Editing a minibinder against transcription elongation factor GreA

Our target is GreA from Candidatus Paceibacterota, or possibly one domain of it: MIKKRIKIPKPDKIPLSQESIEEKQAELNRLVMLRKEVMKRLIIAREMGDLSENGAYSAAKFELGGIGRQMRQLKYILTNAYVPEVSKEQTAGFGKKITIKNKKTTLVFTLVGQYESDVSENKFSLESPIGQAVIGKKIGDEVVVVSPKGKIYYTIESVF

Our starting binder has 69 residues: SSSSSSSEAEEEFLELIFLHIPDMSPAKYALLKAVIRGRGSIEELEREFSGDERSIVRAVRKFLAAKAQ

Predicted structure:
């Protein structure tokens, strides 16, 4: 019946590098400016009359919706972000560049926060399967990841 | 490198994706495989891999671009 809670409990802190915070802030600033530009196009389309400019109005309105969603996500991330301290120890953790290997492959990746992951840049979230498997491990330690084909074994070659 | 067959590169790429998201549904995995092998729709991939999975779409686009060269 009564399900109106004014706000969700305090969200978890979001680990981000300082570089990622700056990048997300710059993207938010870009979206603010873009939103202003698209809003002008929406107003112009509306003033031309409904029948003659339905396509332009609809396109601008759709674009504003997308911009709004992106801005809300970025604001949420930035509001809850923190910059973790990167340990000097050679143990796998946030911000570390890790090389692991087995008989078939060598994989080099960086451990990052959940909103920084990018497979194409070899940035794996701490919360990913490989991230969870390597956290706290050192050179020479075994890493095991469960896959549909069975367990995949790696050895940590370096932590930088 | 001793071997650079397109099939081997595809398998290495798929393994990398799996290390990132191992509990992907069979339908999503099949779509991913088809797109990587040039038989699927990149537009359908973009629809199925949204939100937190958007980096996978970027990785696929980068892989396909490199393969085309």
């Amino acid at each position: 019946m009564i399900k109106k809670r004014i706000k969700i409990p305090k969200p978890d802190k979001i680990p981000l590098s300082q570089e990622s915070i700056e990048e997300k802030q710059a993207e938010l600033n870009r979206l603010v400016m873009l939103r202003k530009e698209v809003m002008k196009r929406l107003i112009i389309a509306r003033e031309m009359g409904d029948l003659s400019e339905n396509g332009a109005y609809s396109a601008a309105k759709f674009e504003l919706g997308g911009i709004g969603r992106q801005m809300r996500q970025l604001k949420y991330i930035l509001t809850n972000a923190y910059v973790p301290e990167v340990s000097k120890e050679q143990t796998a953790g946030f911000g570390k560049k890790i090389t692991i290997k087995n008989k078939k492959t060598t994989l080099v990746f960086t451990l990052v926060g959940q909103y920084e992951s990018d497979v194409s840049e070899n940035k794996f979230s701490l919360e990913s399967p490989i991230g969870q498997a390597v956290i706290g491990k050192k050179i020479g330690d075994e890493v095991v990841v469960v896959s549909p084909k069975g367990k995949i074994y790696y050895t940590i070659e370096s932590v930088f | 490198s001793s071997s650079s067959s397109s099939s081997e590169a595809e398998e290495e790429f798929l393994e990398l994706i799996f290390l990132h998201i191992p509990d992907m549904s069979p339908a999503k995995y099949a779509l991913l495989k088809a797109v990587i092998r040039g038989r699927g729709s990149i537009e359908e991939l973009e629809r199925e891999f949204s939100g937190d999975e958007r980096s996978i779409v970027r990785a696929v686009r980068k892989f396909l671009a490199a393969k085309a060269q």

Any residue numbered above 100 is the target's, and every edit is in the binder. The site has two neighboring parts. The target loop from Ser117 to Ser120 lies beside Phe124, and next to these is a largely nonpolar patch including Pro129, Ile130, Val145, Pro148 and Tyr154. Binder helix 1 reaches both parts with residues 16 to 20, while helix 4 meets the loop through Ser55, Arg58, Ala59 and Lys62.

All structures and effects on binding here are computed predictions, not measurements. Each step is compared with the parent, meaning the best design so far.

Step 1. We begin with p.His20Phe, and predicted affinity rises sharply. The histidine in helix 1 lies against target Ser117, Val119 and Phe124. Phenylalanine keeps those neighbors and also reaches Asp118. A wholly nonpolar ring probably suits the valine and aromatic ring beside it better than a polar imidazole does. The gain comes even though binder Lys62 loses its salt bridge to Glu121. This design becomes the parent.

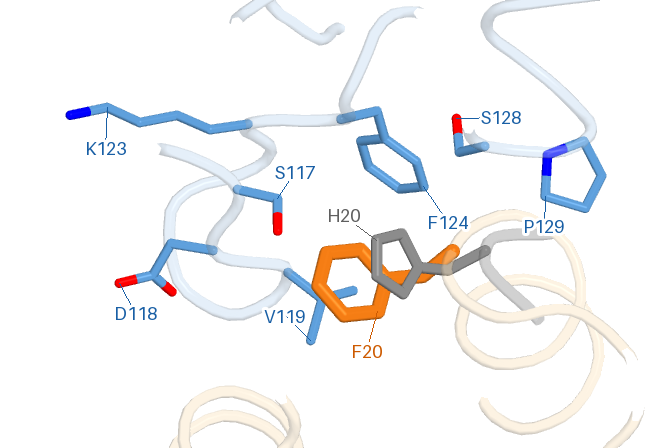
Close-up of p.His20Phe among target residues including Ser117, Asp118, Val119 and Phe124, with the old side chain gray, the new one orange and the target's residues blue. These views use one predicted model apiece and draw its polar contacts as dashes; only those that persist from model to model count as bonds in the text.

Step 2. With p.Glu12Ile/p.Ala59Phe, predicted affinity falls steeply. In the parent, Glu12 in helix 1 grazes target Lys104, and Ala59 in helix 4 rests on Ser120. The edited binder cannot be placed reliably, so we have no new contacts to read. Losing a charge near the lysine or crowding the loop could each contribute. We keep the parent.

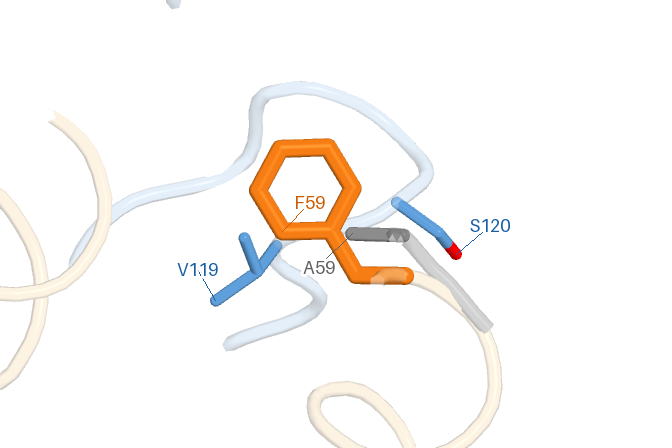
Close-up of p.Ala59Phe with target Val119 and Ser120.

Step 3. Next comes p.Ser55Thr/p.Ala59Gly, which brings a large fall in predicted affinity. The parent's Ser55 sits against target Asp118 and hydrogen-bonds to the backbone of Val119, with Ala59 a helical turn away on Ser120. Again the model finds no trustworthy placement. Threonine adds a branch, while glycine removes a methyl group and tends to loosen helices, but we cannot divide the blame. Neither edit stays.

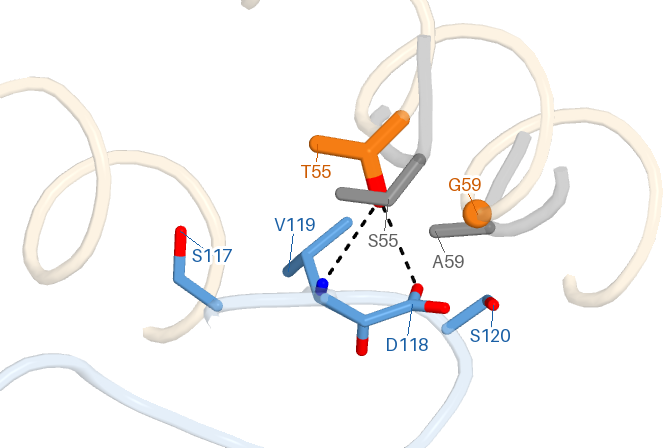
Close-up of p.Ser55Thr/p.Ala59Gly with target Ser117, Asp118, Val119 and Ser120.

Step 4. For p.Glu11Tyr/p.Glu15Asp/p.Pro22Gly, predicted affinity rises. In helix 1, Glu11 gives up a salt bridge to target Lys149, which tyrosine only brushes. Glu15 loses its salt bridge to Lys104, and the shorter aspartate hardly reaches Ile152. In the following loop, glycine retains just a trace of proline's contact with Pro129. These thinner contacts do not explain the gain, though they suggest that the salt bridges are dispensable. All three edits enter the parent.

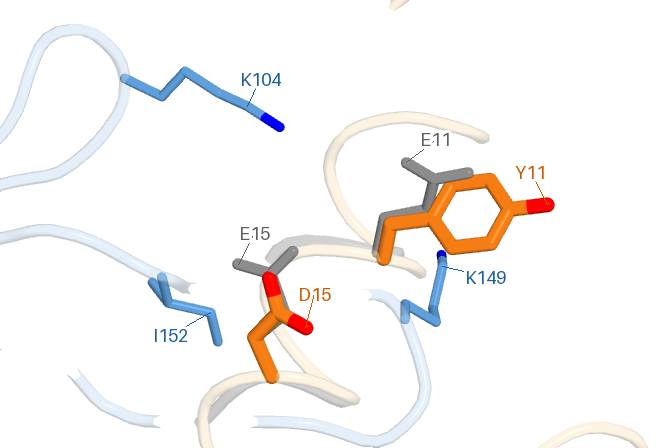
Close-up of p.Glu11Tyr/p.Glu15Asp with target Lys104, Lys149 and Ile152.

Step 5. The edit p.Ser55Gln makes predicted affinity fall a long way. Glutamine preserves serine's contact with target Asp118 and its hydrogen bond to the Val119 backbone, and adds a bond to the backbone of Ser117. Meanwhile, binder Ile17 comes off Val119. A plausible reading is that a larger side chain disturbs the close fit against the loop, whatever bonds it offers. Serine stays.

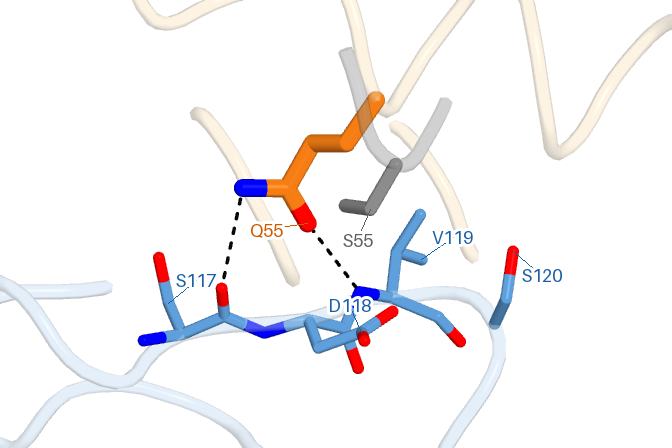
Close-up of p.Ser55Gln with target Ser117, Asp118, Val119 and Ser120.

Step 6. After p.Phe18Ala, predicted affinity is about the same. The helix 1 phenylalanine spreads over target Pro129 and the stretch from Val145 to Pro148, whereas alanine reaches only Ser147. Elsewhere in the binder, Leu19 picks up Phe124 and Tyr29 picks up Pro148, which may compensate. So a broad contact need not be an essential one. The parent keeps Phe18.

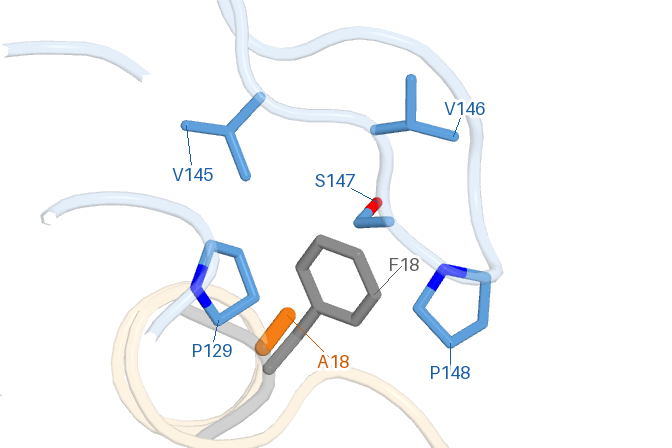
Close-up of p.Phe18Ala with target Pro129, Val145, Val146, Ser147 and Pro148.

Step 7. Predicted affinity falls with p.Leu19Asp. This helix 1 leucine nestles among target Ile130, Val145 and Tyr154, and its backbone hydrogen-bonds to that of Ile130. Aspartate keeps the backbone bond and gains a hydrogen bond to Tyr154, but loses Val145, while binder Phe18 loses Val146. The likely cost is taking a charged group out of water and into nonpolar surroundings. We retain leucine.

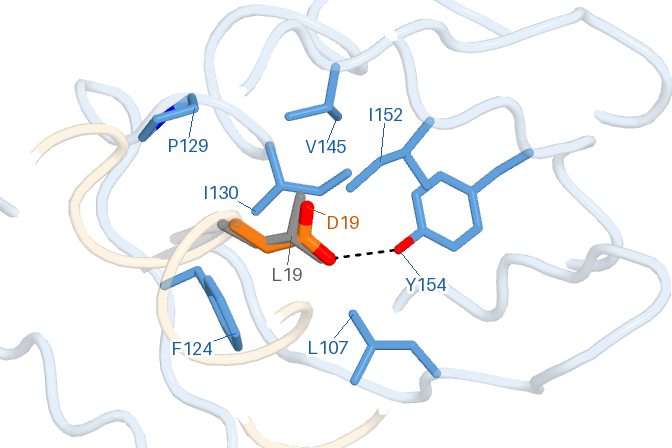
Close-up of p.Leu19Asp among target residues including Ile130, Val145 and Tyr154.

Step 8. The pair p.Phe18Tyr/p.Lys62Phe leaves predicted affinity essentially level. Tyrosine covers much the same patch as phenylalanine, now with a hydrogen bond to the backbone of target Val146. On helix 4, Lys62's hydrogen bond to the Ser120 backbone gives way to a ring leaning on that serine. Both edits may be neutral, or they may cancel. The parent is unchanged.

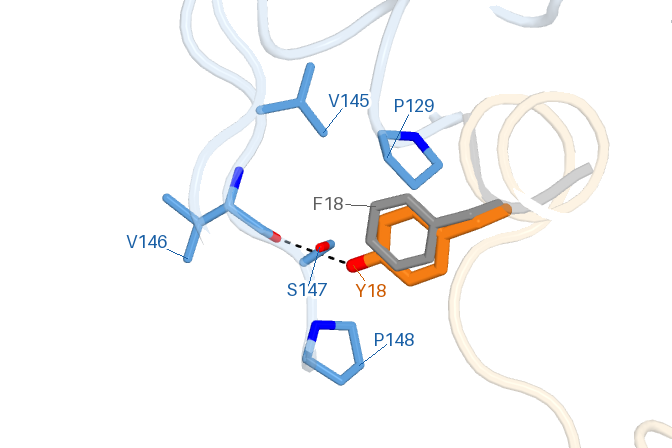
Close-up of p.Phe18Tyr with target Pro129, Val145, Val146, Ser147 and Pro148.

Step 9. We make p.Ile17Val, and predicted affinity scarcely moves. Isoleucine reaches from helix 1 to target Val119, while valine, one carbon smaller, has no lasting contact with the target. That contact apparently contributes little, so its loss alone is unlikely to account for step 5. We stay with Ile17.

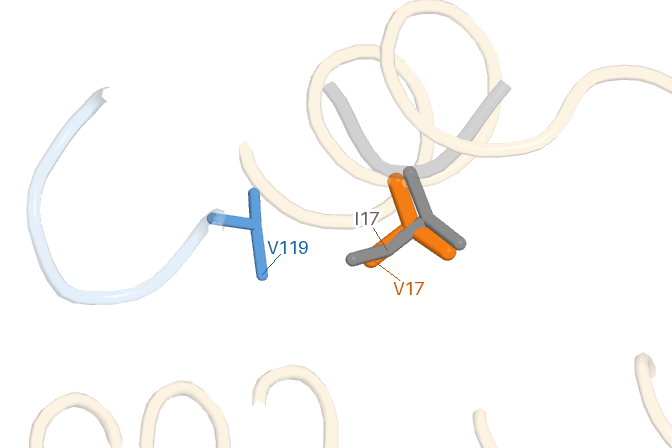
Close-up of p.Ile17Val with target Val119.

Step 10. With p.Leu19Ala, predicted affinity holds steady. Alanine gives up the side-chain contacts with target Ile130, Val145 and Tyr154 but preserves the backbone bond to Ile130. Binder Tyr29 gains Pro148, and Phe18 loses Val146, as it does with aspartate here. Since shrinking the side chain is tolerated, the trouble in step 7 is more probably the charge than the missing leucine. Leu19 remains in the parent.

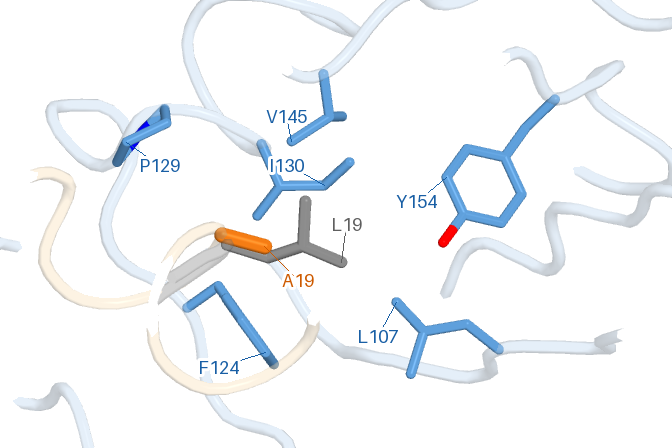
Close-up of p.Leu19Ala among target residues including Ile130, Val145 and Tyr154.

Step 11. A charge reversal, p.Glu8Lys, produces no appreciable change in predicted affinity. Glutamate and lysine alike only skim target Lys104 from the early part of helix 1. Presumably water screens the charges at this edge of the interface, so their sign matters little. The edit is left behind.

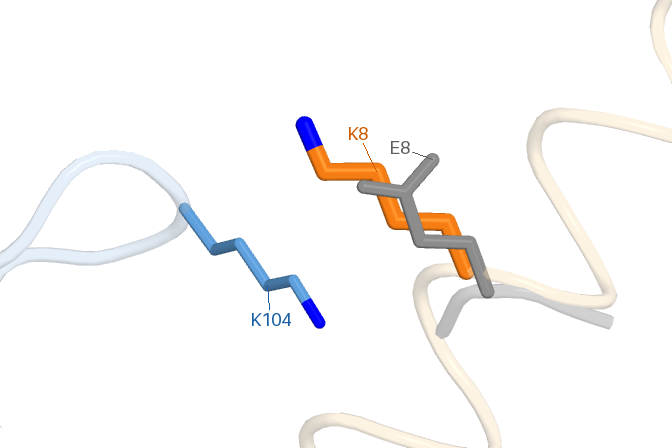
Close-up of p.Glu8Lys with target Lys104.

Step 12. Now p.Ile21Phe/p.Arg58Glu, and predicted affinity falls heavily. At position 21 in helix 1, a faint contact with target Pro129 becomes faint contacts with Pro129 and Val119. On helix 4, Arg58's salt bridge to Asp118 disappears, and glutamate finds no regular partner. Binder Leu16 also loses Val119. An acid near Asp118 is a natural suspect, although the new ring could share responsibility. The parent stands.

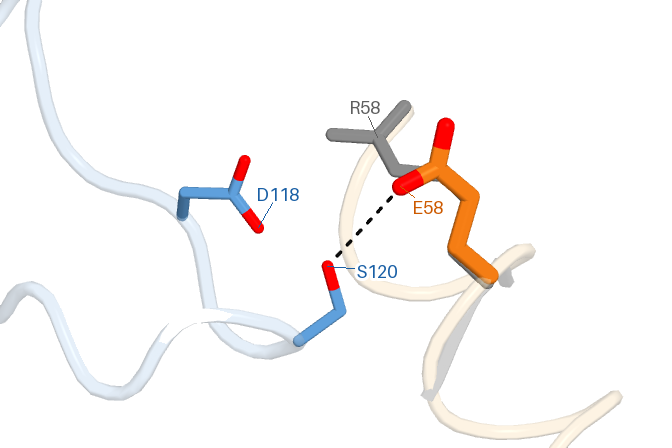
Close-up of p.Arg58Glu with target Asp118 and Ser120.

Step 13. The edit p.Ile17Phe causes predicted affinity to fall. The ring contacts target Val119, just as isoleucine does, while binder Leu19 gains Phe124 and Phe18 loses Val146. Given that valine is tolerated here, extra bulk may be nudging helix 1 into a poorer fit, though the contacts offer no clear explanation. We keep isoleucine.

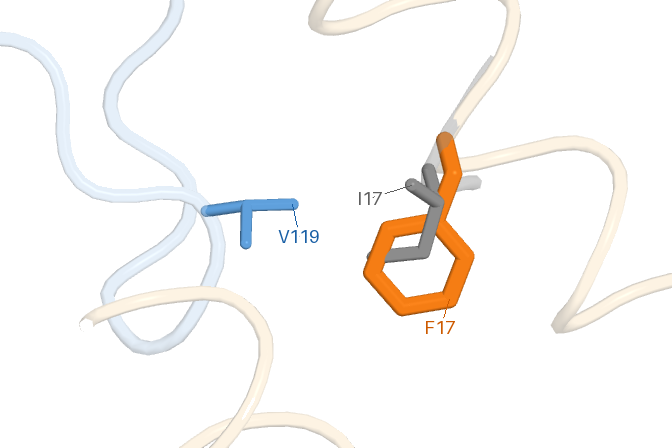
Close-up of p.Ile17Phe with target Val119.

Step 14. With p.Asp15Ile/p.Ile21Met, we see predicted affinity rise. Aspartate lightly touches target Ile152, and isoleucine lightly touches both Ile152 and Tyr154. Methionine, like the isoleucine it replaces, merely brushes Pro129. Removing a charge beside nonpolar residues could help, as could methionine's flexibility, but the contacts change little and the edits arrive together. Both go forward in the new parent.

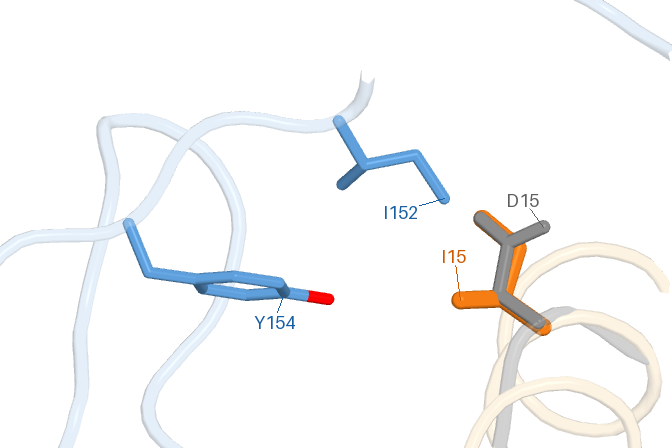
Close-up of p.Asp15Ile with target Ile152 and Tyr154.

Step 15. For p.Glu12Ile/p.Asp23Lys, the fall in predicted affinity is large. Glu12 lies at the fringe of target Lys104 and Thr105, and isoleucine settles on Thr105. In the binder's loop, Asp23 grazes Pro148, whereas lysine makes no persistent contact. Binder Phe18 also loses Val145. Making the binder less negative near target lysines might hurt, yet the reversal in step 11 is harmless, so charge alone is an incomplete account. Isoleucine at 12 is shared with step 2, but is never tested alone. We discard both edits.

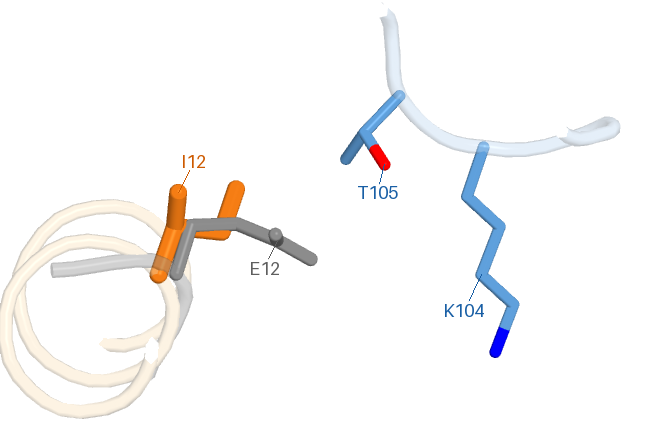
Close-up of p.Glu12Ile with target Lys104 and Thr105.

Step 16. Following p.Met21Gln, predicted affinity stays roughly where it is. Both side chains are long and flexible, and both make only glancing contact with target Pro129. This position therefore seems not to need a nonpolar group. Methionine remains.

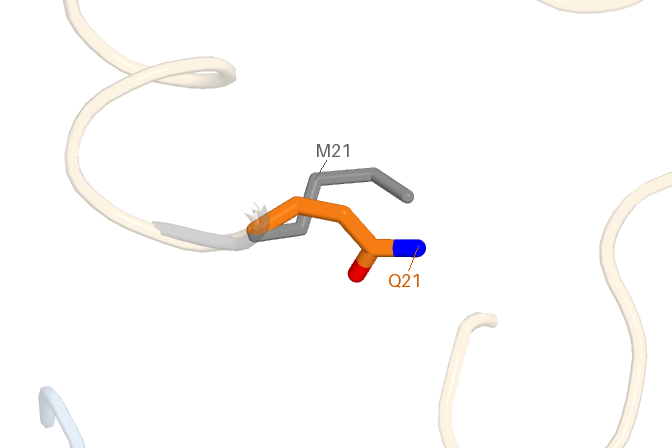
Close-up of p.Met21Gln, with no target residue near enough to be drawn.

Step 17. Under p.Glu10Tyr/p.Ala59Phe/p.Lys62Arg, predicted affinity falls. Position 10 in helix 1 has no stable target contact before or after. Phe59 adds target Val119 to alanine's contact with Ser120. Arg62 keeps the hydrogen bond to the Ser120 backbone but no longer lies against that residue, and binder Ile17 loses Val119. The ring at 59 may crowd the loop, which would fit step 2, but no variant isolates it. None of these edits is kept.

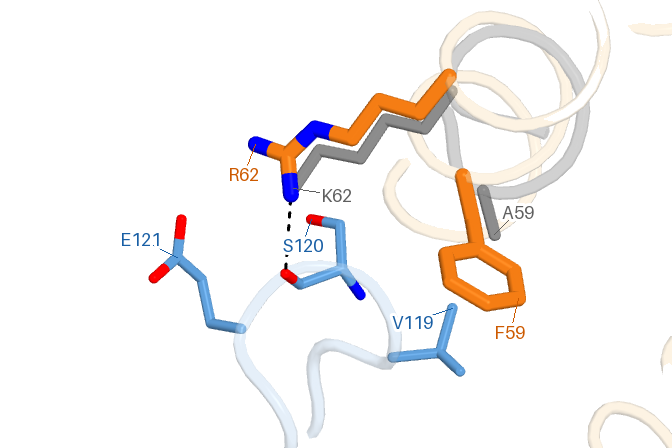
Close-up of p.Ala59Phe/p.Lys62Arg with target Val119, Ser120 and Glu121.

Step 18. The combination p.Tyr11Leu/p.Ile17Val/p.Arg58Lys sends predicted affinity into a steep fall. The binder adopts a different pose. Position 11, which has no regular contact in the parent, now meets target Val119, while position 17 moves from Val119 to Lys149 and Ile152. Lys58 fails to reproduce arginine's salt bridge to Asp118. Because valine at 17 is neutral in step 9, suspicion turns to the other edits or their combination. Arginine's longer reach and forked tip may matter beyond its charge. We keep the parent.

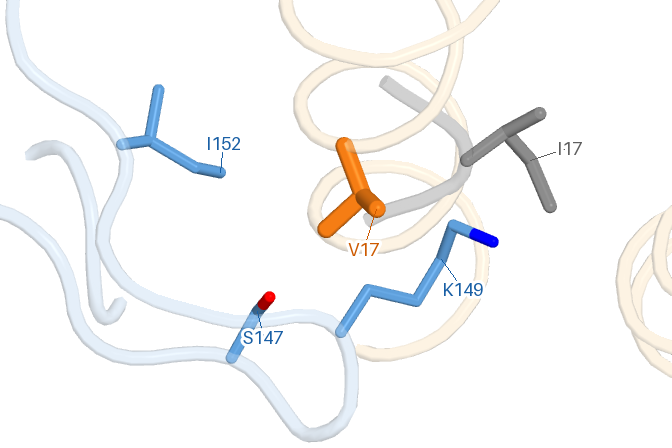
Close-up of p.Ile17Val with target Ser147, Lys149 and Ile152, with the parent binder superimposed on the new pose.

Step 19. On its own, p.Ser55Thr makes predicted affinity fall. Threonine retains serine's contacts and adds a hydrogen bond to target Asp118 and packing against Val119. Binder Arg58 also gains a hydrogen bond to Ser120. As with glutamine, extra contacts accompany a poorer prediction, suggesting that even one more methyl group strains the fit here. Serine is retained.

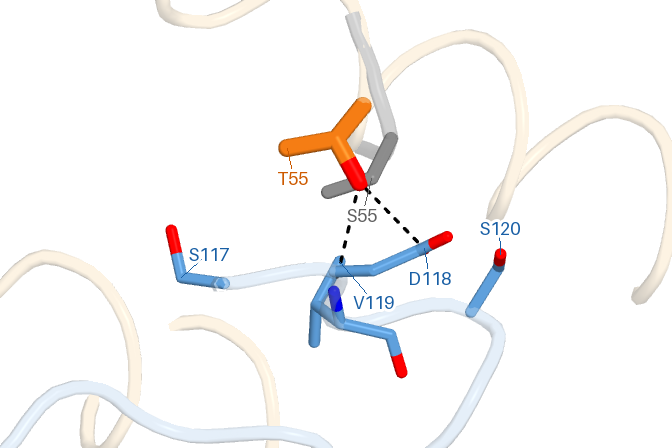
Close-up of p.Ser55Thr with target Ser117, Asp118, Val119 and Ser120.

The best design overall comes from step 14 and carries p.Glu11Tyr/p.Glu15Ile/p.His20Phe/p.Ile21Met/p.Pro22Gly relative to the start. Its interface is modelled with confidence, and its predicted affinity is far higher than the starting binder's.

Here is its sequence: SSSSSSSEAEYEFLILIFLFMGDMSPAKYALLKAVIRGRGSIEELEREFSGDERSIVRAVRKFLAAKAQ

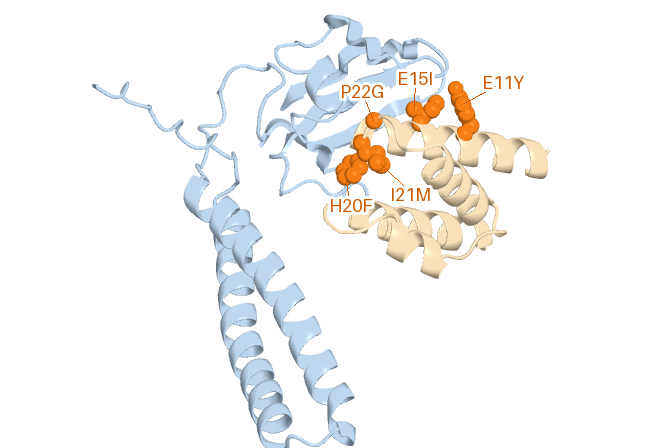
The whole final complex, with the target pale blue, the binder pale orange and the side chains that differ from the start as orange spheres.

So what does this target want? Above all, the predictions favor a close fit around its loop from Ser117 to Ser120. On binder helix 1, that means a nonpolar ring at 20 against Val119 and Phe124, the only edit that gives a predicted gain by itself. Leu16, never edited, lies alongside on Leu107, Val119 and Phe124. On helix 4, they favor a small serine at 55, bonded to the Val119 backbone. They also favor keeping Arg58 paired with Asp118 and alanine at 59, although those positions change only in company with others.

The neighboring patch looks more forgiving. Position 19 bonds through its backbone to Ile130 and accepts leucine or alanine, position 18 accepts phenylalanine or alanine, and position 17 accepts isoleucine or valine. At the rim, the predictions favor Tyr11, Ile15, Met21 and Gly22 as parts of combined edits, with no need for the original salt bridges to Lys104, Glu121 or Lys149.

They disfavor larger residues at 55, an acid at 19 and a bulky ring at 17, and they suggest caution about replacing Glu12, Arg58 or Ala59. At this site, the predictions favor side chains of suitable size and polarity over those that simply add hydrogen bonds.